Side-chain replacements in a minibinder against a bacterial Uma2 family endonuclease

The site on this bacterial Uma2 family endonuclease posed a mixed chemical problem. An extended stretch of chain offered backbone groups for hydrogen bonding, interspersed with aliphatic side chains and prolines that a partner could cover. The binder was a 76-residue miniprotein. All structures and binding effects described here came from computation, and none was measured.

Target sequence: MLTVSPERIQLPPGSTVTLHYQTWDDYETLLTSRRDDAAIKIRFNAHTQQISIMAPMAGHGRRIDTLVDLVKALLRHQGRDWDSSHPVTLKRLREAGAEPNACFYIQNWQAVLGKERIDLATDPPPDLAIEMDLTSATDLEVYETLAVPEVWIYRQGQLMLYILTESGYDDRPTSLALPTVDVKALLPQYVERAWAAGSSVALREFEQHL

Starting binder sequence: MVKFIFIFPDLDLKITEKNAEEIAELLKKNPKSELDFVEGDPRLTIVDEDEGVITDELLQEANDLAFKVYDALNKK

This is the structural model for those sequences.
Amino acid sequence: MLTVSPERIQLPPGSTVTLHYQTWDDYETLLTSRRDDAAIKIRFNAHTQQISIMAPMAGHGRRIDTLVDLVKALLRHQGRDWDSSHPVTLKRLREAGAEPNACFYIQNWQAVLGKERIDLATDPPPDLAIEMDLTSATDLEVYETLAVPEVWIYRQGQLMLYILTESGYDDRPTSLALPTVDVKALLPQYVERAWAAGSSVALREFEQHL
Amino acid sequence: MVKFIFIFPDLDLKITEKNAEEIAELLKKNPKSELDFVEGDPRLTIVDEDEGVITDELLQEANDLAFKVYDALNKK
């Protein structure tokens, strides 16, 4: 159904467009056609037959870089192993696709080593996906289909932690992936510190705090 | 039927005396479109009941309208 070239889509920053009545084949065509100049993220959900296309807001690239660095600093401090990717495309064949800003394999950190593409029909999901470009909890239906146990949404200086349950995602105060640290209270101040004062300054202060 | 929903997540984008006439004219010239606000965020909905597939032309027309509406709303 979709016959368009994704590089021709120019959305206002932070905006989304949702295309209704779309199929998996439409989604795959759009992903395959996407090239380098449009800074867009693409999601698909077969249950709603929707493709969502989003243009990131200015400053999200620096903020995601900081947030990822902070998570890695916590994992290093705790002596834990992980494997992470950003950007990443997560798919469950013919059911859903999403492009979180970052993902972390922690409990199952070896599960996708050396794989250029993750297919959740045959690979386990990451323990944690981080999103800056979702606007509401209802945007998480795609991640529910992908069965990601924990999704973070960082928006407007606030971190929300969504944990997958039998009834969908719940907003929770404590992370499953990083349960011994109040990441919801702690991490936003260092993300915004890096924005104001520099990445190295904020990260050094954070590491001294640990 | 084809359907486009554009959401501009910015609470400062709203209809004002400065932009109301321009927005009304844009919507009048594009009768398949509708503008409303969901939790304060502008939402532009475009429905073409006569089309069965999204083409480059349809998407470009929708995208062009979305930018015009965005630019008009951004005039404070």

In the starting model, the binder's first strand paired with the target strand through backbone hydrogen bonds to T16, T18 and H20. A binder loop held the target's N-terminus, and the binder's second helix followed the target from V4 to P12.

The first mutant was D56→N/L59→N, both in the second helix. Binder D56 had touched target V4 and hydrogen-bonded to the backbone of S5, while binder L59 lay against target V4 and I9. Predicted binding went down sharply, and no reliable complex emerged. Losing a charge or placing an amide against aliphatic side chains could each have been responsible.

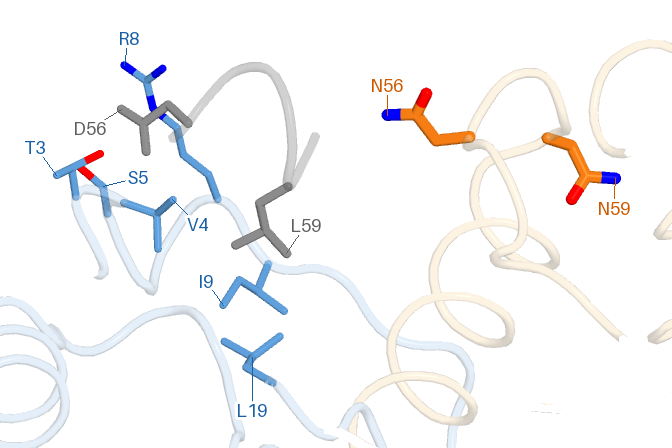
D56→N/L59→N overlaid on the earlier pose near target V4, S5 and I9, with old side chains gray, new ones orange and target residues blue. These views use one predicted model apiece and draw its polar contacts as dashes; the discussion ignores those that don't recur across predictions.

F6→L altered a first-strand residue that had rested on target L11 and V17. In this variant, the modelled interaction was greatly weakened, leaving the binder's placement uncertain. Leucine is also hydrophobic, so the size or flat shape of the ring probably mattered.

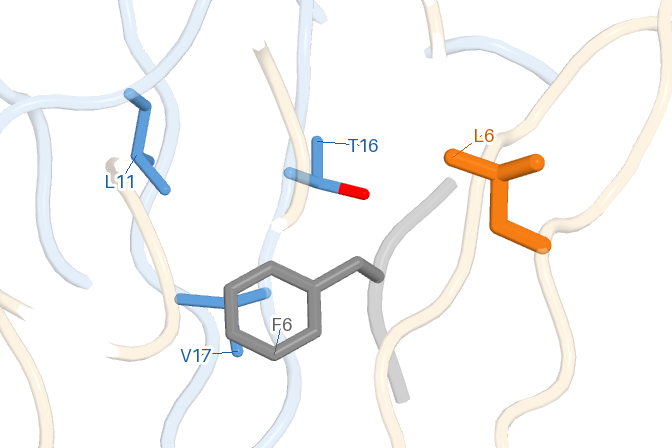
F6→L overlaid on the earlier pose, with target L11, T16 and V17.

K3→L/F67→T changed both the strand and the helix. Binder K3 had paired with the backbone of target H20 and touched that residue, and binder F67 had covered target Q10, L11 and P12. This mutant was predicted to bind far worse and had no dependable pose. Threonine could hardly span the same surface as phenylalanine, although the effect of K3→L was not separated.

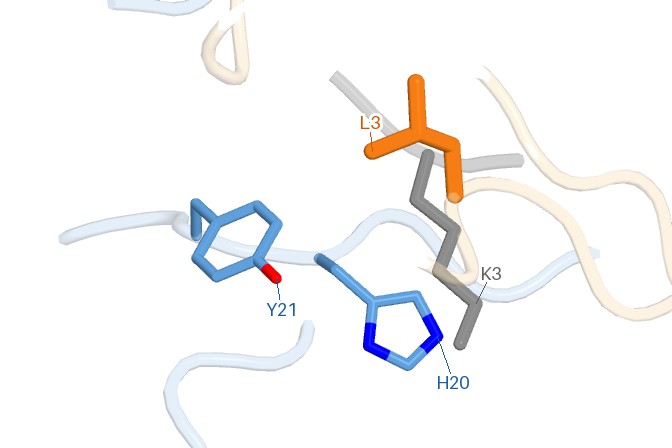
K3→L shown with target H20 and Y21.

P9→I/L59→P replaced the binder loop proline next to target G14 and T135, and the leucine against target V4 and I9. The pair was likely to be strongly detrimental relative to the starting design, and its binding mode was unresolved. Proline lacks the amide hydrogen that a helix needs, which made L59→P a plausible but unisolated cause.

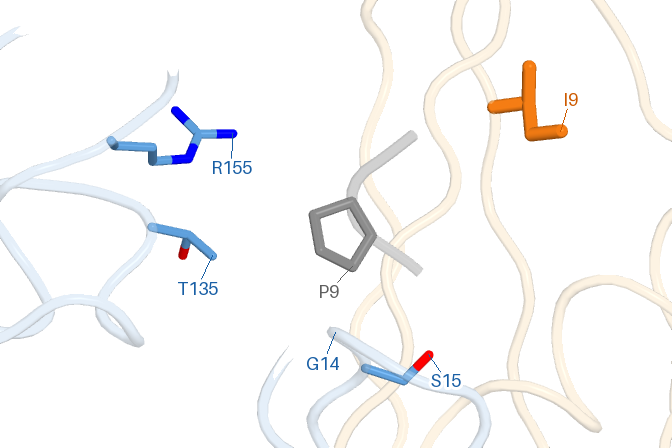
P9→I overlaid on the earlier pose, with target G14, S15, T135 and R155.

D56→Y put an aromatic ring in place of the aspartate that met target V4 and the S5 backbone. The sequence containing it was computed to bind much more loosely, without a credible docked structure. A small hydrogen-bond acceptor seemed to suit this spot better than a bulky ring.

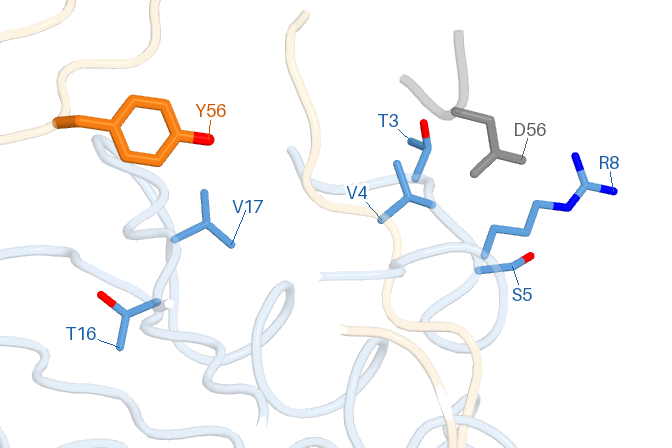
D56→Y overlaid on the earlier pose, near target T3, V4, S5 and R8.

F4→I changed a strand residue that had contacted target V17 and L19. Predicted binding went up, and this mutant became the best design so far. Binder I4 touched only L19, binder K3 gained contact with target Y21, and binder I54 lost its hydrogen bonds to target T3. These contacts did not explain the gain, though the preference of β-branched residues for strands may have contributed.

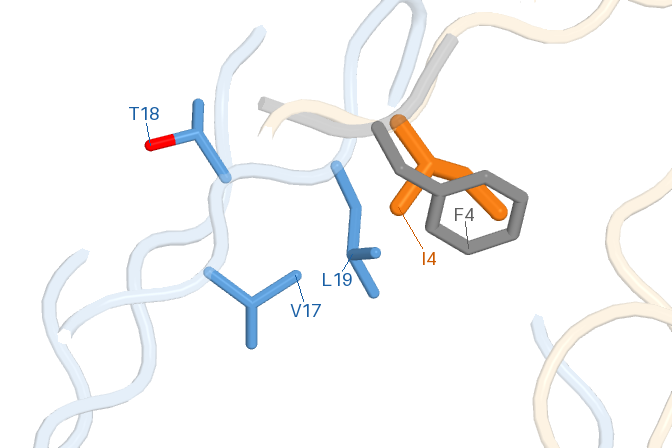
F4→I shown with target V17, T18 and L19.

With I4 carried forward, P9→G removed the binder ring that sat against target G14, S15 and T135. The computed interaction was severely weakened, and the binder could not be placed with confidence. Glycine may have left the end of the strand too flexible, with no side chain to meet the target.

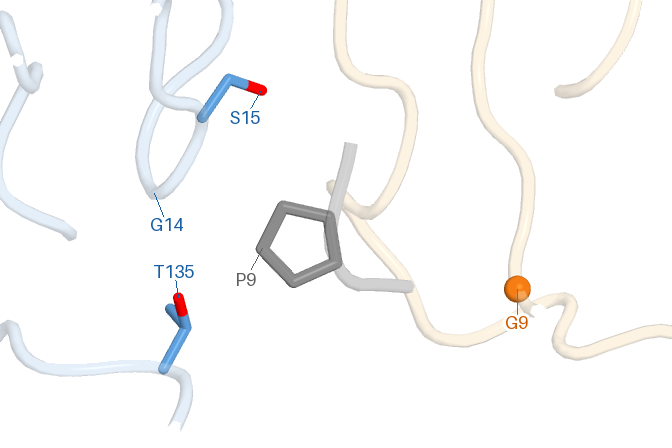
P9→G overlaid on the earlier pose, with target G14, S15 and T135.

Y70→R replaced the helix tyrosine lying on target P12. This variant was predicted to bind much worse than the best design so far and yielded no trustworthy complex. Aromatic rings stack well on proline, and losing that contact may have been costly in this particular sequence.

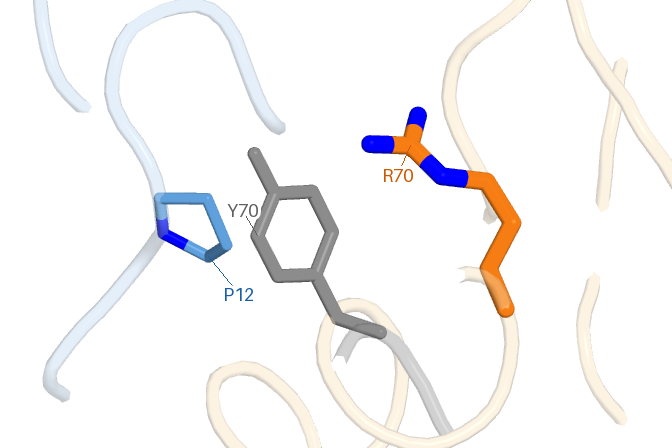
Y70→R overlaid on the earlier pose, with target P12.

I5→Y enlarged a strand residue that paired with the backbone of target T18 and touched H20. The replacement was likely to be highly detrimental to binding, and no convincing pose was found. The large ring may have fitted poorly between those target side chains.

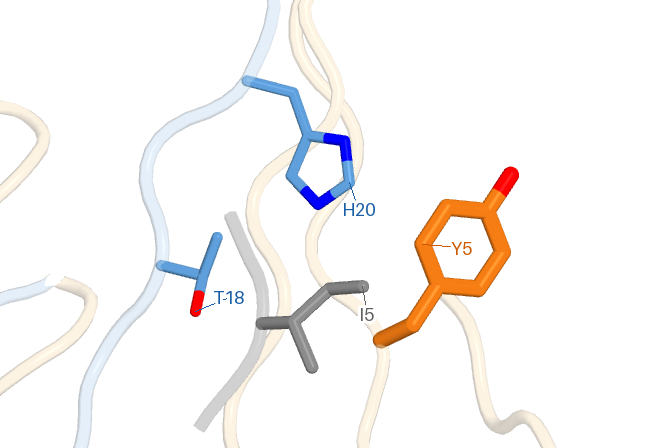
I5→Y overlaid on the earlier pose, with target T18 and H20.

I5→V shortened the same residue beside target T18 and H20 by one carbon. The sequence containing it bound more tightly in the model and became the best design so far. Binder V5 kept both the backbone hydrogen bond and the H20 contact, so the contacts offered no explanation. A compact β-branched side chain may simply have fitted the paired strands more easily.

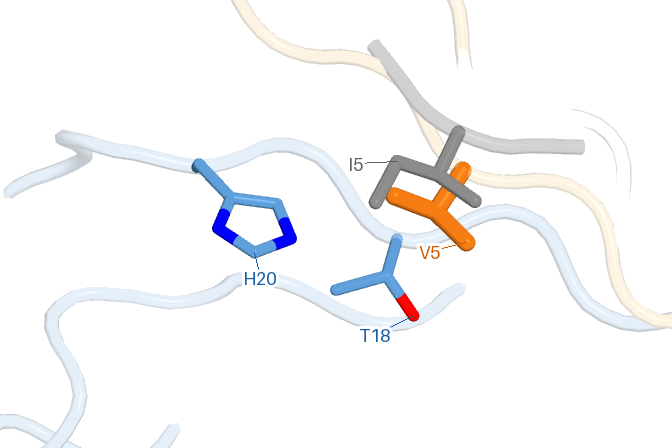
I5→V shown with target T18 and H20.

V5→A/F8→Y was made on the design carrying I4 and V5. Binder V5 had met target T18 and H20, and binder F8 had lain against target P12 and S15. Predicted binding fell steeply, with no reliable arrangement of the chains. Alanine favors strands less than valine does, and the tyrosine hydroxyl might have lacked room or a partner; either could account for the loss.

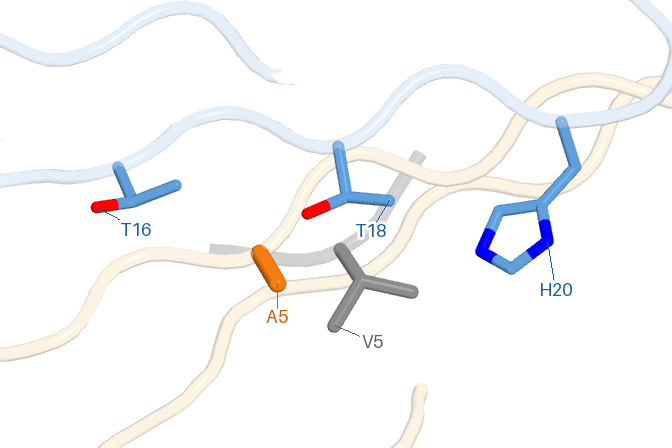
V5→A shown with target T16, T18 and H20.

K3→R exchanged basic residues where the binder paired with target H20 and touched H20 and Y21. The modelled interaction was preserved, and the replacement was not kept. R3 made the same contacts, while binder V53 reached target T3 and binder Y70 reached target P13. Either long, positively charged side chain apparently served here.

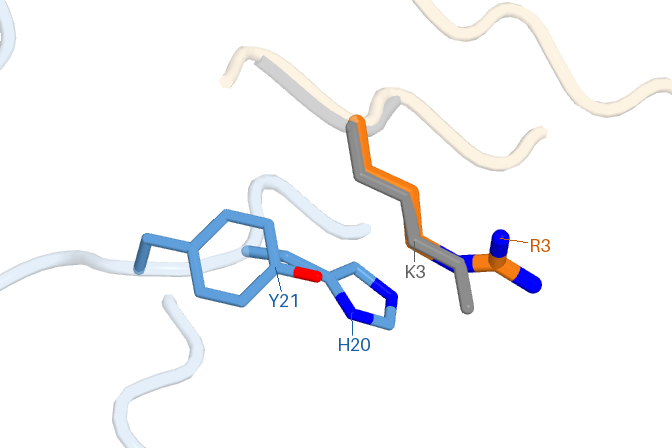
K3→R shown with target H20 and Y21.

P9→Q altered the binder proline, which now contacted target G14 and T135. This mutant was predicted to bind about as well as the best design so far and was not carried forward. Q9 touched T135 but no longer G14, suggesting that the proline ring was dispensable in this background.

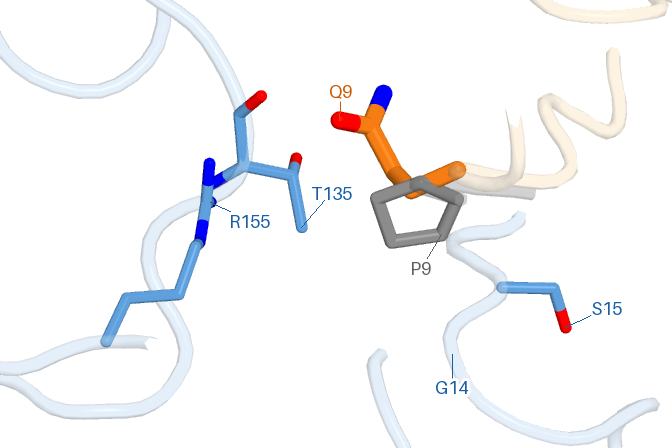
P9→Q shown with target G14, S15, T135 and R155.

P9→K placed a positive charge at the same position beside target G14 and T135. It was likely to be neutral for binding, and proline was retained. K9 formed a backbone hydrogen bond with G14 and both touched and hydrogen-bonded to T135, while binder D10 formed a salt bridge with target R155. The added polar contacts may have only repaid the cost of shedding water and losing proline's rigidity.

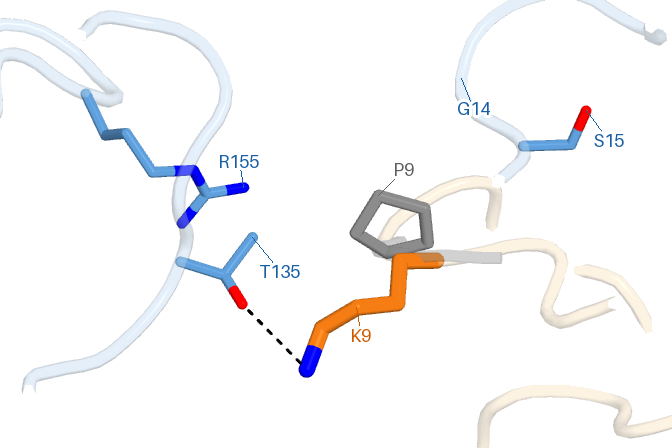
P9→K shown with target G14, S15, T135 and R155.

Y70→R was then made again, replacing the tyrosine on target P12 in a binder that now carried V5. This sequence bound with essentially unchanged tightness in the model and was not adopted. R70 lay on P12, and binder D10 formed a salt bridge with target R155 and touched Q156. The contacts did not explain the contrast with the earlier result. The V5 background may have been more forgiving, or the prediction itself may have varied.

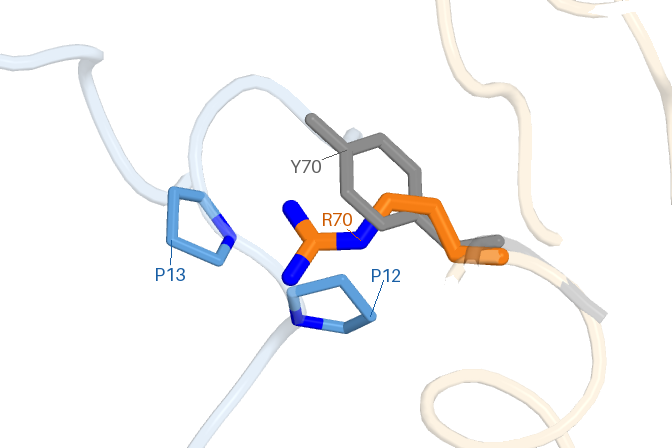
Y70→R shown with target P12 and P13.

F8→Y/P9→D changed neighboring binder residues, the first against target P12 and S15 and the second against G14 and T135. Predicted binding dropped heavily, and the complex was left undefined. Both mutants containing F8→Y had now fared badly, which cast suspicion on the hydroxyl, but it was never tested alone and the aspartate could also have been at fault.

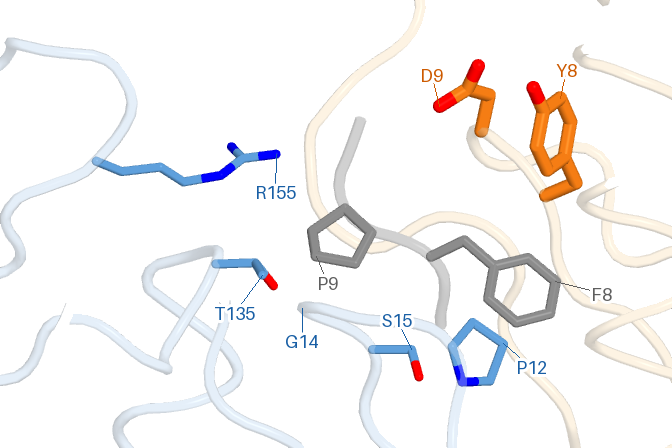
F8→Y/P9→D overlaid on the earlier pose, with target P12, G14, S15, T135 and R155.

I7→T/N63→Q replaced a strand residue paired with the backbone of target T16 and a helix residue hydrogen-bonded to the backbone of target Q10. The computed interaction was strengthened, and both replacements were kept. Binder T7 maintained the pairing. Binder Q63 hydrogen-bonded to the backbones of target R8 and Q10 and lay against I9 and Q10. Binder Y70 gained contact with target P13, while binder V5 lost H20. The longer reach of glutamine was a plausible reason for the gain, but threonine may have shared the credit.

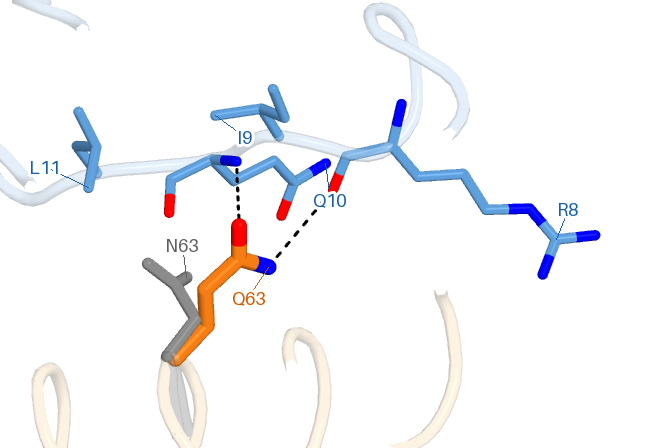
N63→Q shown with target R8, I9, Q10 and L11.

The best design overall carried F4→I/I5→V/I7→T/N63→Q and was predicted to bind far better than the starting design. Its confidently modelled interface also included salt bridges from binder D41 to target R155 and from binder D56 to target R8.

Final binder sequence: MVKIVFTFPDLDLKITEKNAEEIAELLKKNPKSELDFVEGDPRLTIVDEDEGVITDELLQEAQDLAFKVYDALNKK

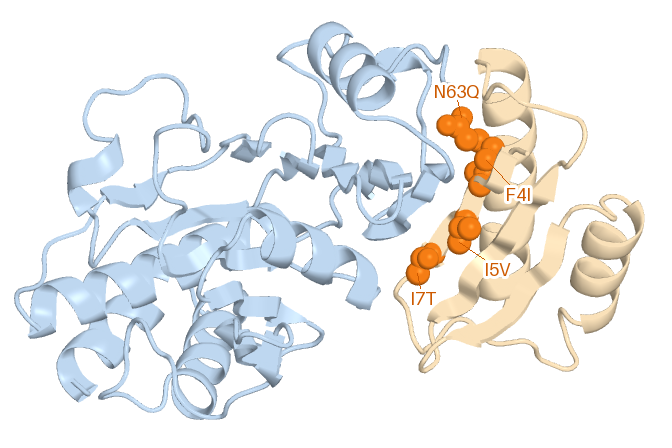
The final complex, with the target pale blue, the binder pale orange and side chains that differ from the start as orange spheres.

The predictions favored a binder strand paired with target T16, T18 and H20, with binder I54 holding the backbone at the target's N-terminus. Along the strand, they favored lysine or arginine at binder position 3, β-branched isoleucine and valine at 4 and 5, and phenylalanine at 6 over target L11 and V17. On the helix, they favored aspartate at 56 near target S5 and R8. Threonine at 7 and glutamine at 63 were supported only as a pair. F8, L59 and F67 covered nonpolar target surface and appeared worth keeping, although each was changed only alongside another residue.

Binder position 9 accepted proline, glutamine or lysine, and tyrosine was the more dependable choice at 70, over target P12. The predictions argued against tyrosine at 5 or 56, leucine at 6 and glycine at 9, and less certainly against tyrosine at 8 or a polar or helix-breaking residue at 59. Overall, they favored compact strand-forming residues and aromatic cover of the target's hydrophobic patches, while extra polar contacts around position 9 brought no predicted gain.